# Side-chain requirements for a nanobody against a Chitinophaga DUF7674 protein

The chosen site on this DUF7674 domain-containing protein from Chitinophaga is chemically mixed. On a mostly helical surface, leucine, valine and methionine lie among lysines and neutral polar groups. A binder has to cover the hydrocarbon without stranding the polar atoms that it shields from water.

Target sequence: MLPDAKVPLLIAHQIPALSGIQQGAVLTKIIGVFSAYTRNAIREGQVPEIRKCLSMAGVLYKNGSKGLKNAIESVFLYSISPFLDSPIKSYLPVSLRQIRHQIILNNALC

Starting nanobody sequence: QVQLQESGGGLVQPGGSLRLSCAASGTTVSSFEMGWYRQAPGKERELVASIIFGIYKSYAESVEGRFTISRDNVKNTLYLQMNSLKPEDTAMYYCRDDLTDSWGQGTQVTVSS

Co-folded model of the target and the binder:
């Protein structure tokens, strides 16, 4: 299981532009910054970067604490859900596919 | 899909060393979660070592301090350095890309005096 304290370092290692995330920041803020980066990649059509970010989110979810899993569900997936009716949904790793489906169903009922 | 091929297995005496290699090829994004697994005859396949985001390494208790996982991003190759080998390390060793659930064919490691 990934320690929460390592998450900012692991993200910054793969995305140097995010090296400004403070080590002591709460998970929802950390994932919020990562989500914003991912949304920008989607808006700009940067397919390799989109695939990278979705893969990273899957690994964080699979190996993370309950708090990190919650942040991926409630912050990351919710942030990108408006774009999941597009070809980028095919880039979702297995660990996130069932959760994406539930988020889409919840949004449709609301 | 990632294609994985292991190499570097063989017969070695107790206390010896081997380095396993796993060459990754095919059309895929960079994997952020890879690992080495092993399976001895009549036993379940078990995780030996994993590497996440190229830097976060973890090991099974039975191999910690003796085995080292690493990745060469330029060669797209995953390694397992195996030191102080014991007869109980005898198994077929598999490389896995955990994100895509892709496996290699395996390489045999036999530790026998």

All structures and outcomes here are computed by a predictive model, and none is measured in the laboratory. Residues are numbered sequentially along each chain, not by an antibody scheme.

The starting nanobody meets the target through Phe32 and Glu33 in CDR1, Ile52, Phe53, Ile55 and Tyr56 in CDR2, and Leu99 in CDR3. Each mutant is built on and compared with the current lead, the best design so far. All mutations are in the nanobody.

## 1. Serine in place of Phe32

With serine in place of Phe32, the nanobody is far less likely to bind, by the model. The CDR1 phenyl ring rests against target Gln14, Lys52, Ser55 and Met56, whereas the mutant has no reliable docked arrangement. Serine is probably too small and polar to cover this surface.

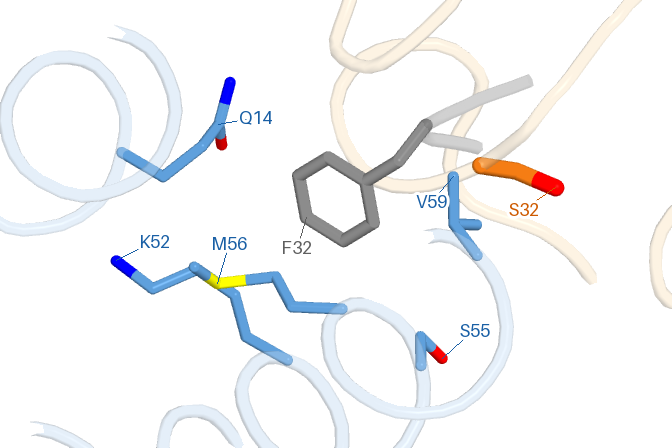
Serine in place of Phe32 near target Gln14, Lys52, Ser55 and Met56, with the old side chain gray, the new one orange and target residues blue. Dashes in these pictures mark polar contacts in a single prediction; the text counts only contacts that most of the models share.

## 2. Glutamate in place of Leu99

Glutamate in place of Leu99 is predicted to bind more tightly. In CDR3, leucine only leans on target Ser55, while glutamate forms a hydrogen bond with it. A carboxylate plausibly suits this polar spot better than a hydrocarbon does. This mutant becomes the current lead.

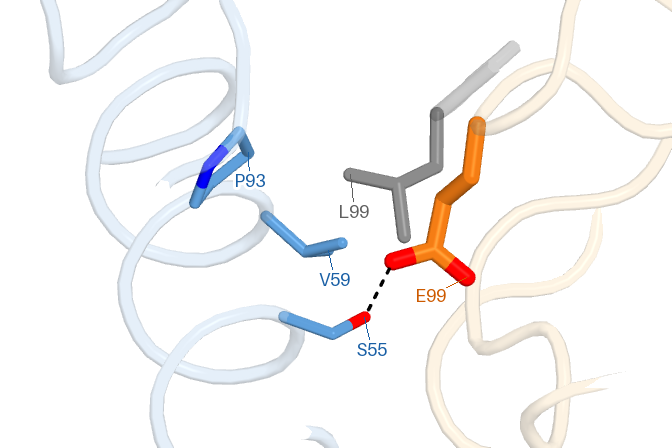
Glutamate in place of Leu99, with target Ser55, Val59 and Pro93.

## 3. Leucine in place of Phe53

Leucine in place of Phe53 weakens predicted binding. The CDR2 ring lies among target Leu10, Gln14, Met56, Val59 and Leu60, a largely nonpolar patch. Leucine keeps the backbone hydrogen bond to Gln14 but loses packing against that residue and Val59, suggesting that it underfills the space.

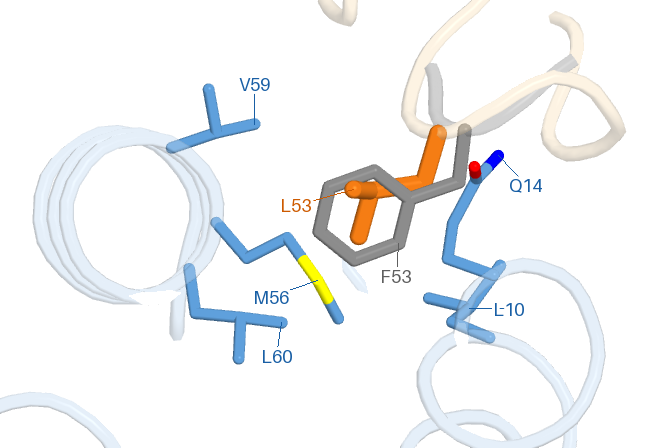
Leucine in place of Phe53, with target Leu10, Gln14, Met56, Val59 and Leu60.

## 4. Tryptophan in place of Phe53

Tryptophan in place of Phe53 makes binding much less likely, by the model. The complex is too uncertain to show what replaces the phenyl ring's contacts. The larger indole may not fit between target Leu10, Met56 and Leu60, so aromatic character alone seems insufficient.

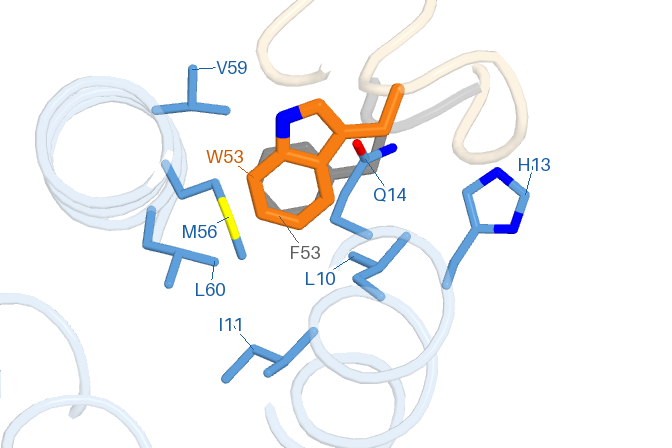
Tryptophan in place of Phe53, with target Leu10, Gln14, Met56, Val59 and Leu60.

## 5. Arginine in place of Tyr56

The mutant with arginine in place of Tyr56 is predicted to bind far more weakly. This CDR2 tyrosine covers target Leu2, Pro3 and Leu10 and hydrogen-bonds to the backbone of Met1. With arginine, no dependable pose emerges. A flexible, charged chain is presumably a poor substitute for a ring on these nonpolar residues.

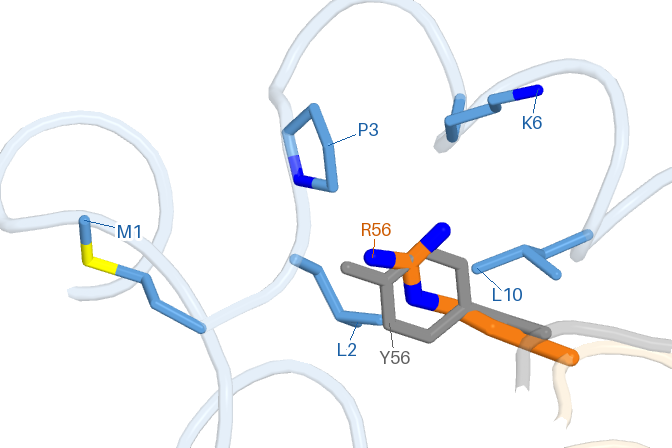
Arginine in place of Tyr56, with target Met1, Leu2, Pro3, Lys6 and Leu10.

## 6. Lysine in place of Phe53

Lysine in place of Phe53 sharply lowers the modelled likelihood of binding, and the nanobody cannot be placed with confidence. In the phenyl ring's position, lysine would carry a charge in among target Leu10, Met56, Val59 and Leu60. Removing its water there, with no acidic partner, is probably costly.

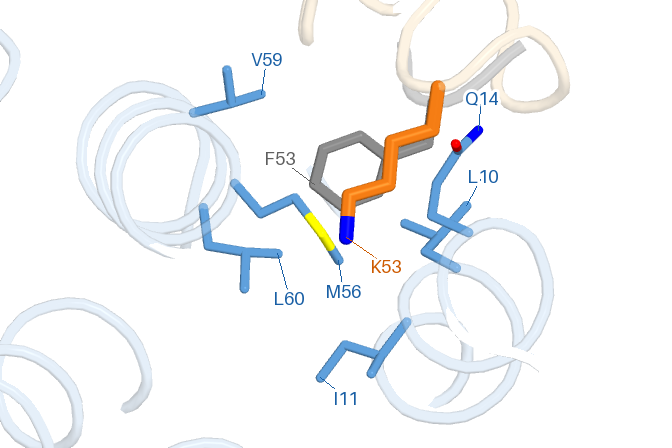
Lysine in place of Phe53, laid onto the earlier design's pose, with target Leu10, Gln14, Met56, Val59 and Leu60.

## 7. Tryptophan in place of Phe32

For tryptophan in place of Phe32, the model predicts much weaker binding. The defined packing on target Gln14, Lys52, Ser55 and Met56 gives way to an uncertain complex. Taken with the serine result, this suggests a space with limits on size in both directions.

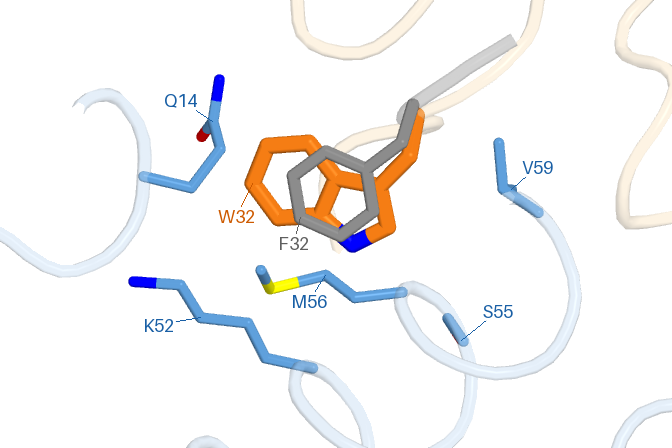
Tryptophan in place of Phe32, with target Gln14, Lys52, Ser55 and Met56.

## 8. Methionine in place of Tyr56

Methionine in place of Tyr56 leaves the nanobody far less likely to bind, by the model. It still touches target Leu2, Pro3 and Leu10, but the hydrogen bond to the Met1 backbone is gone. So modest a change in contacts hardly explains the drop, and the flat, rigid ring itself may be what matters.

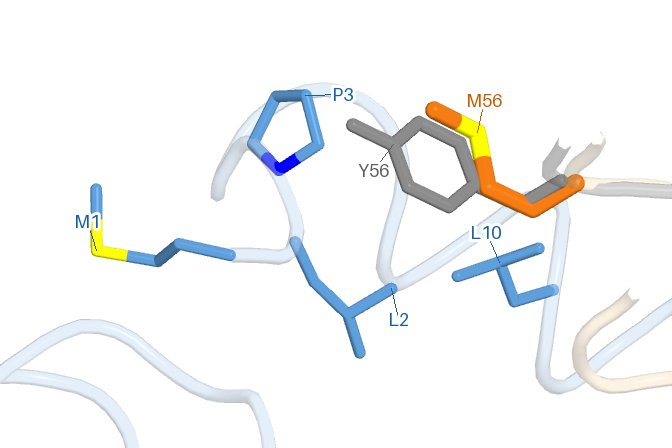
Methionine in place of Tyr56, with target Met1, Leu2, Pro3 and Leu10.

## 9. Serine in place of Phe32 and glutamate in place of Phe53

Combining serine in place of Phe32 with glutamate in place of Phe53 gives far weaker predicted binding. Both rings that meet target Gln14 and Met56 are removed, and no credible pose remains. An acid is unlikely to suit the nonpolar patch, but serine alone already causes a large loss, so the glutamate's share is unknown.

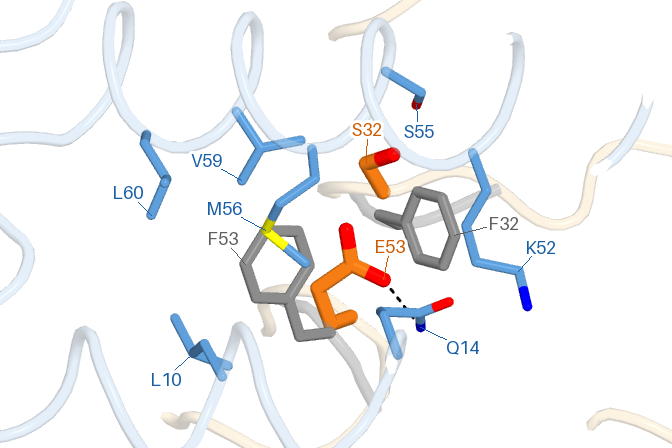
Serine in place of Phe32 and glutamate in place of Phe53, with target Leu10, Gln14, Lys52, Met56 and Leu60.

## 10. Tyrosine in place of Phe32

Tyrosine in place of Phe32 leaves predicted binding about the same. Its ring meets the same target residues, Gln14, Lys52, Ser55 and Met56. The added hydroxyl appears to be accommodated without gaining a hydrogen bond, and the current lead keeps phenylalanine.

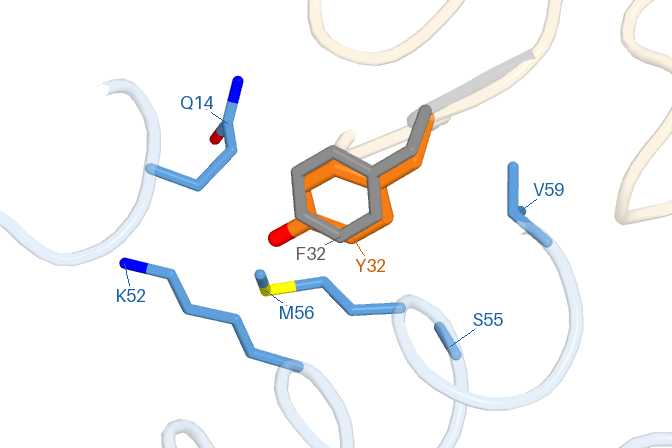
Tyrosine in place of Phe32, with target Gln14, Lys52, Ser55 and Met56.

## 11. Aspartate in place of Glu33

With aspartate in place of Glu33, the nanobody is about as likely to bind, by the model. The shorter CDR1 acid stays against target Val59 and hydrogen-bonds to Asn63, but gives up the salt bridge to Lys62. Nanobody Asp98 pairs with that lysine instead, which may compensate. Nanobody Tyr56 also loses its hydrogen bond to target Met1, hinting that this bond is dispensable. The current lead keeps Glu33.

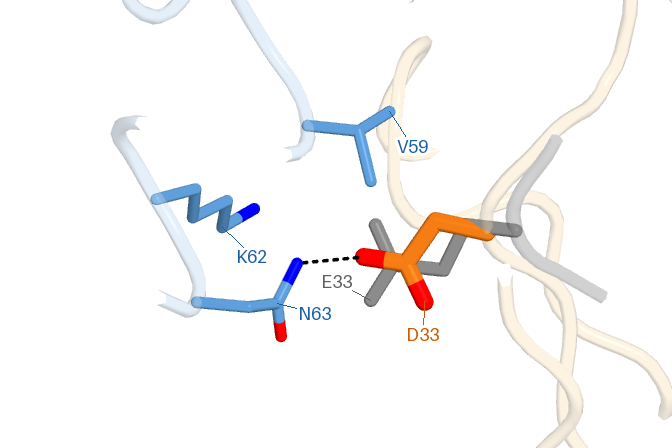
Aspartate in place of Glu33, with target Val59, Lys62 and Asn63.

## 12. Glutamate in place of Asp98

Predicted binding tightens with glutamate in place of Asp98. In the current lead, this CDR3 aspartate only grazes target Lys62, whereas glutamate forms a salt bridge with it. The extra methylene probably brings the same charge within comfortable reach. The mutation joins Glu99 in the current lead.

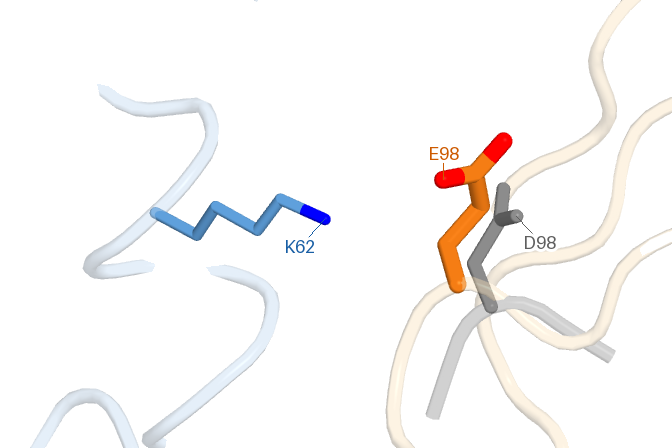
Glutamate in place of Asp98, with target Lys62.

## 13. Valine in place of Phe53 and asparagine in place of Tyr56

Valine in place of Phe53, together with asparagine in place of Tyr56, makes binding far less likely, by the model. CDR2 loses the ring on target Leu10, Met56 and Leu60 and the ring on Leu2 and Pro3, and the pose becomes unreliable. Both smaller side chains plausibly cover too little, though their effects cannot be separated.

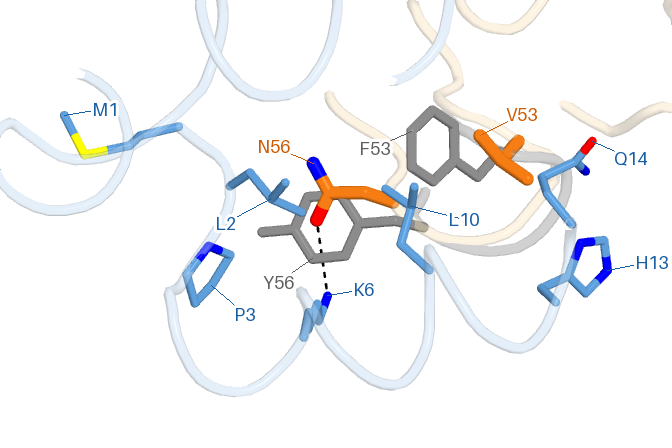
Valine in place of Phe53 and asparagine in place of Tyr56, with target Leu2, Pro3, Leu10, His13 and Gln14.

## 14. Tryptophan in place of Ser30 and valine in place of Phe53

A mutant carrying tryptophan in place of Ser30 and valine in place of Phe53 is predicted to bind much more weakly. In CDR1, serine brushes target Ser55, and tryptophan finds no lasting contact. Valine touches target Leu10, His13 and Gln14, losing Met56, Val59, Leu60 and the backbone hydrogen bond.

The neighbors shift too: nanobody Ile52 trades target Leu2 for Leu10 and Val59, and nanobody Phe32 gains Val59 as Glu33 loses it. This resembles rearrangement around an underfilled patch, although neither mutation is tested alone.

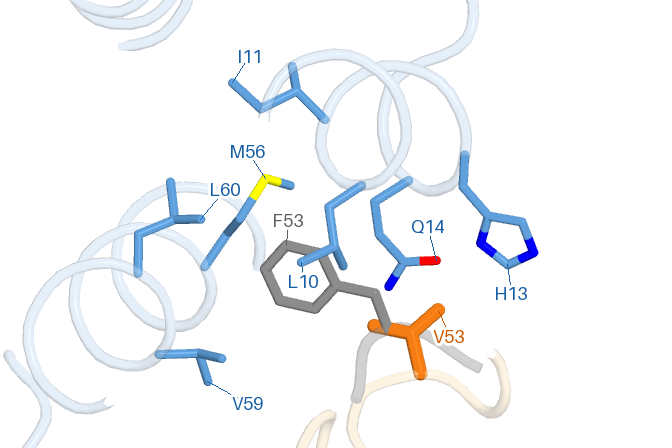
Valine in place of Phe53, with target Leu10, His13, Gln14, Met56, Val59 and Leu60.

## 15. Tyrosine in place of Ile55

The model rates tyrosine in place of Ile55 as far less likely to bind. This CDR2 isoleucine sits against target Leu9, Leu10 and His13, and tyrosine keeps Leu10 and His13 but loses Leu9. That accounts poorly for the size of the effect; a compact, branched side chain may simply fit this helix face better.

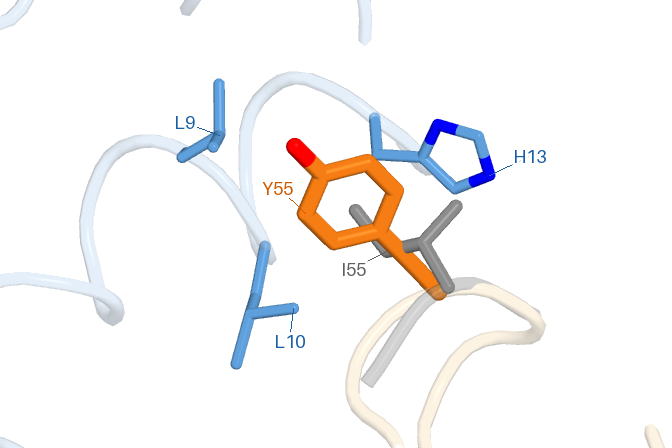
Tyrosine in place of Ile55, with target Leu9, Leu10 and His13.

## 16. Isoleucine in place of Phe32

Isoleucine in place of Phe32 is predicted to bind more weakly. It retains target Gln14 and Met56 but exchanges Lys52 and Ser55 for Val59, which nanobody Glu99 now also touches. Branching close to the backbone may keep isoleucine from reaching across the surface that the ring covers.

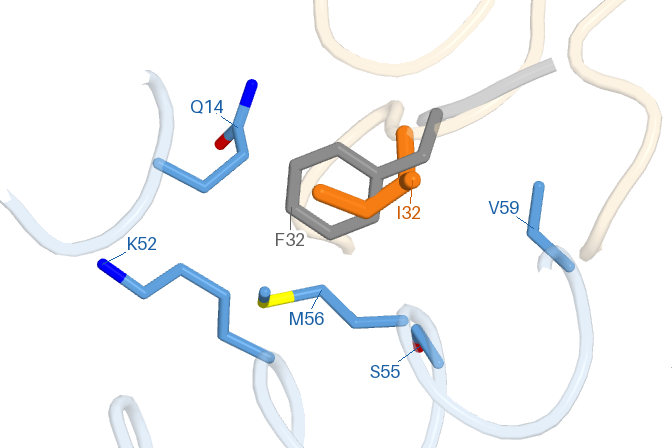
Isoleucine in place of Phe32, with target Gln14, Lys52, Ser55, Met56 and Val59.

## 17. Arginine in place of Val29 and leucine in place of Phe32

With arginine in place of Val29 and leucine in place of Phe32, the nanobody is more likely to bind, by the model. In CDR1, valine has no consistent target contact, while the longer arginine hydrogen-bonds to target Ser55. Leucine loses target Lys52 but holds Gln14, Met56 and, unlike isoleucine, Ser55. Nanobody Glu99 adds packing on target Val59.

The gain could come from the new hydrogen bond, leucine's shape or both, since neither mutation is tested separately. Both enter the current lead.

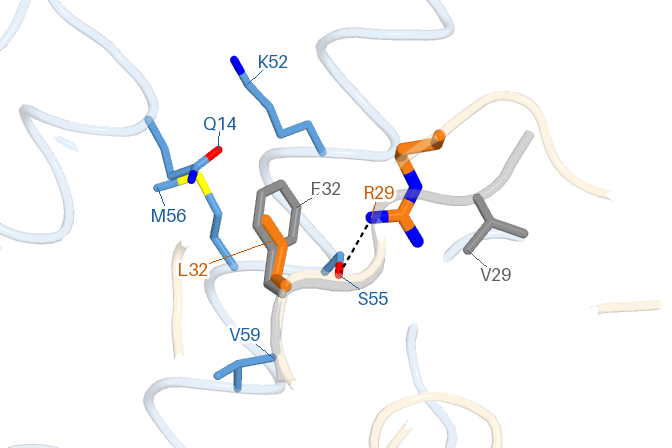
Arginine in place of Val29 and leucine in place of Phe32, with target Gln14, Lys52, Ser55, Met56 and Val59.

## 18. Glycine in place of Tyr56

Glycine in place of Tyr56 brings a large fall in predicted binding. Tyrosine's packing on target Leu2, Pro3 and Leu10 shrinks to a faint touch on Leu10. Nanobody Ile52 and Ile55 pick up target Val59 and Leu9, respectively, but apparently cannot make up for the missing ring. Glycine may also loosen the loop.

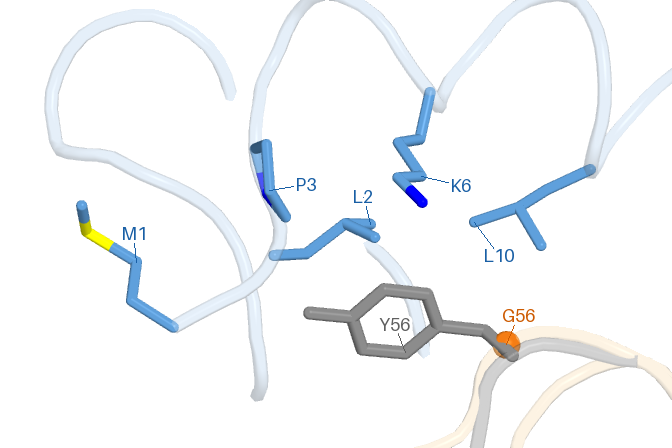
Glycine in place of Tyr56, with target Met1, Leu2, Pro3 and Leu10.

## 19. Leucine in place of Ile52 and phenylalanine in place of Ile55

Leucine in place of Ile52, paired with phenylalanine in place of Ile55, is predicted to bind far more weakly. Leucine keeps target Asn63 but loses Leu2, while phenylalanine meets Leu10 and His13 as isoleucine does. Nanobody Tyr56 gains target Lys6, and nanobody Arg29 loses its hydrogen bond to target Ser55. The result agrees with the poor showing of tyrosine at position 55, but either mutation could be responsible.

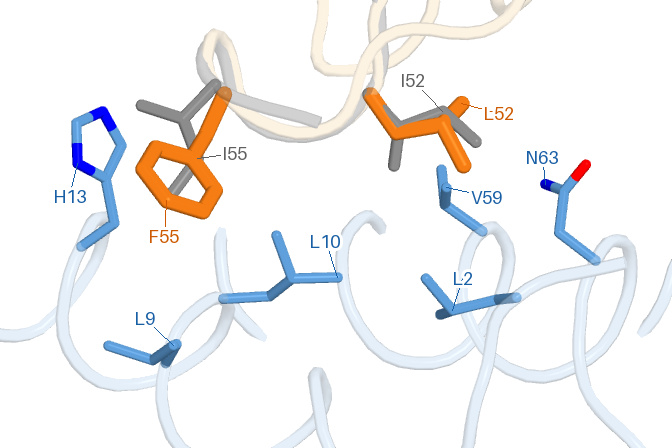
Leucine in place of Ile52 and phenylalanine in place of Ile55, with target Leu2, Leu10, His13 and Asn63.

## The best design

Mutant 17 is the best overall, carrying Arg29, Leu32, Glu98 and Glu99. It is far more likely to bind than the starting nanobody, by the model, and its interface is predicted with confidence.

Final sequence: QVQLQESGGGLVQPGGSLRLSCAASGTTRSSLEMGWYRQAPGKERELVASIIFGIYKSYAESVEGRFTISRDNVKNTLYLQMNSLKPEDTAMYYCRDEETDSWGQGTQVTVSS

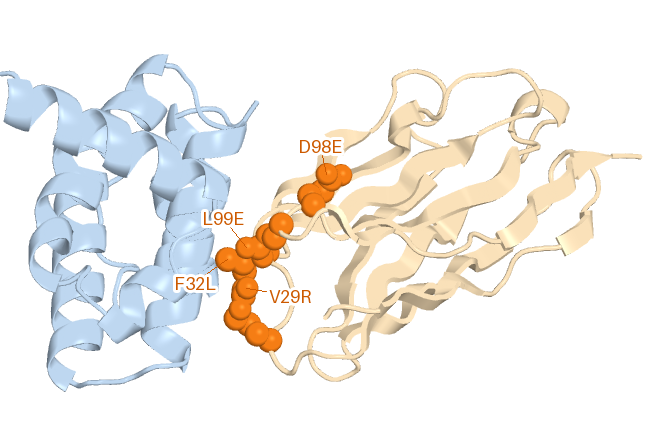
The final complex, with the target pale blue, the nanobody pale orange and the side chains that differ from the start as orange spheres.

## What the target asks of a binder

The predictions favor a closely fitted nonpolar center built on CDR2. Nanobody position 53 does best with phenylalanine against target Leu10, Met56, Val59 and Leu60, and position 56 with tyrosine over target Leu2 and Pro3. Isoleucine is favored at position 55 and is the prudent choice at 52, which is changed only in combination. Position 32 accepts phenylalanine or tyrosine beside target Gln14 and Met56, or leucine when Arg29 accompanies it.

Around this center, the predictions favor polar side chains long enough to reach a partner. Nanobody Glu33 and Glu98 pair with target Lys62, although aspartate is tolerated at 33. Nanobody Glu99 and Arg29 hydrogen-bond to target Ser55.

The model argues against shrinking, enlarging or charging position 53, removing the ring at 56, adding a ring at 55, and placing serine, isoleucine or tryptophan at 32. Every predicted gain leaves CDR2 intact and includes a new polar contact at the edge of the site.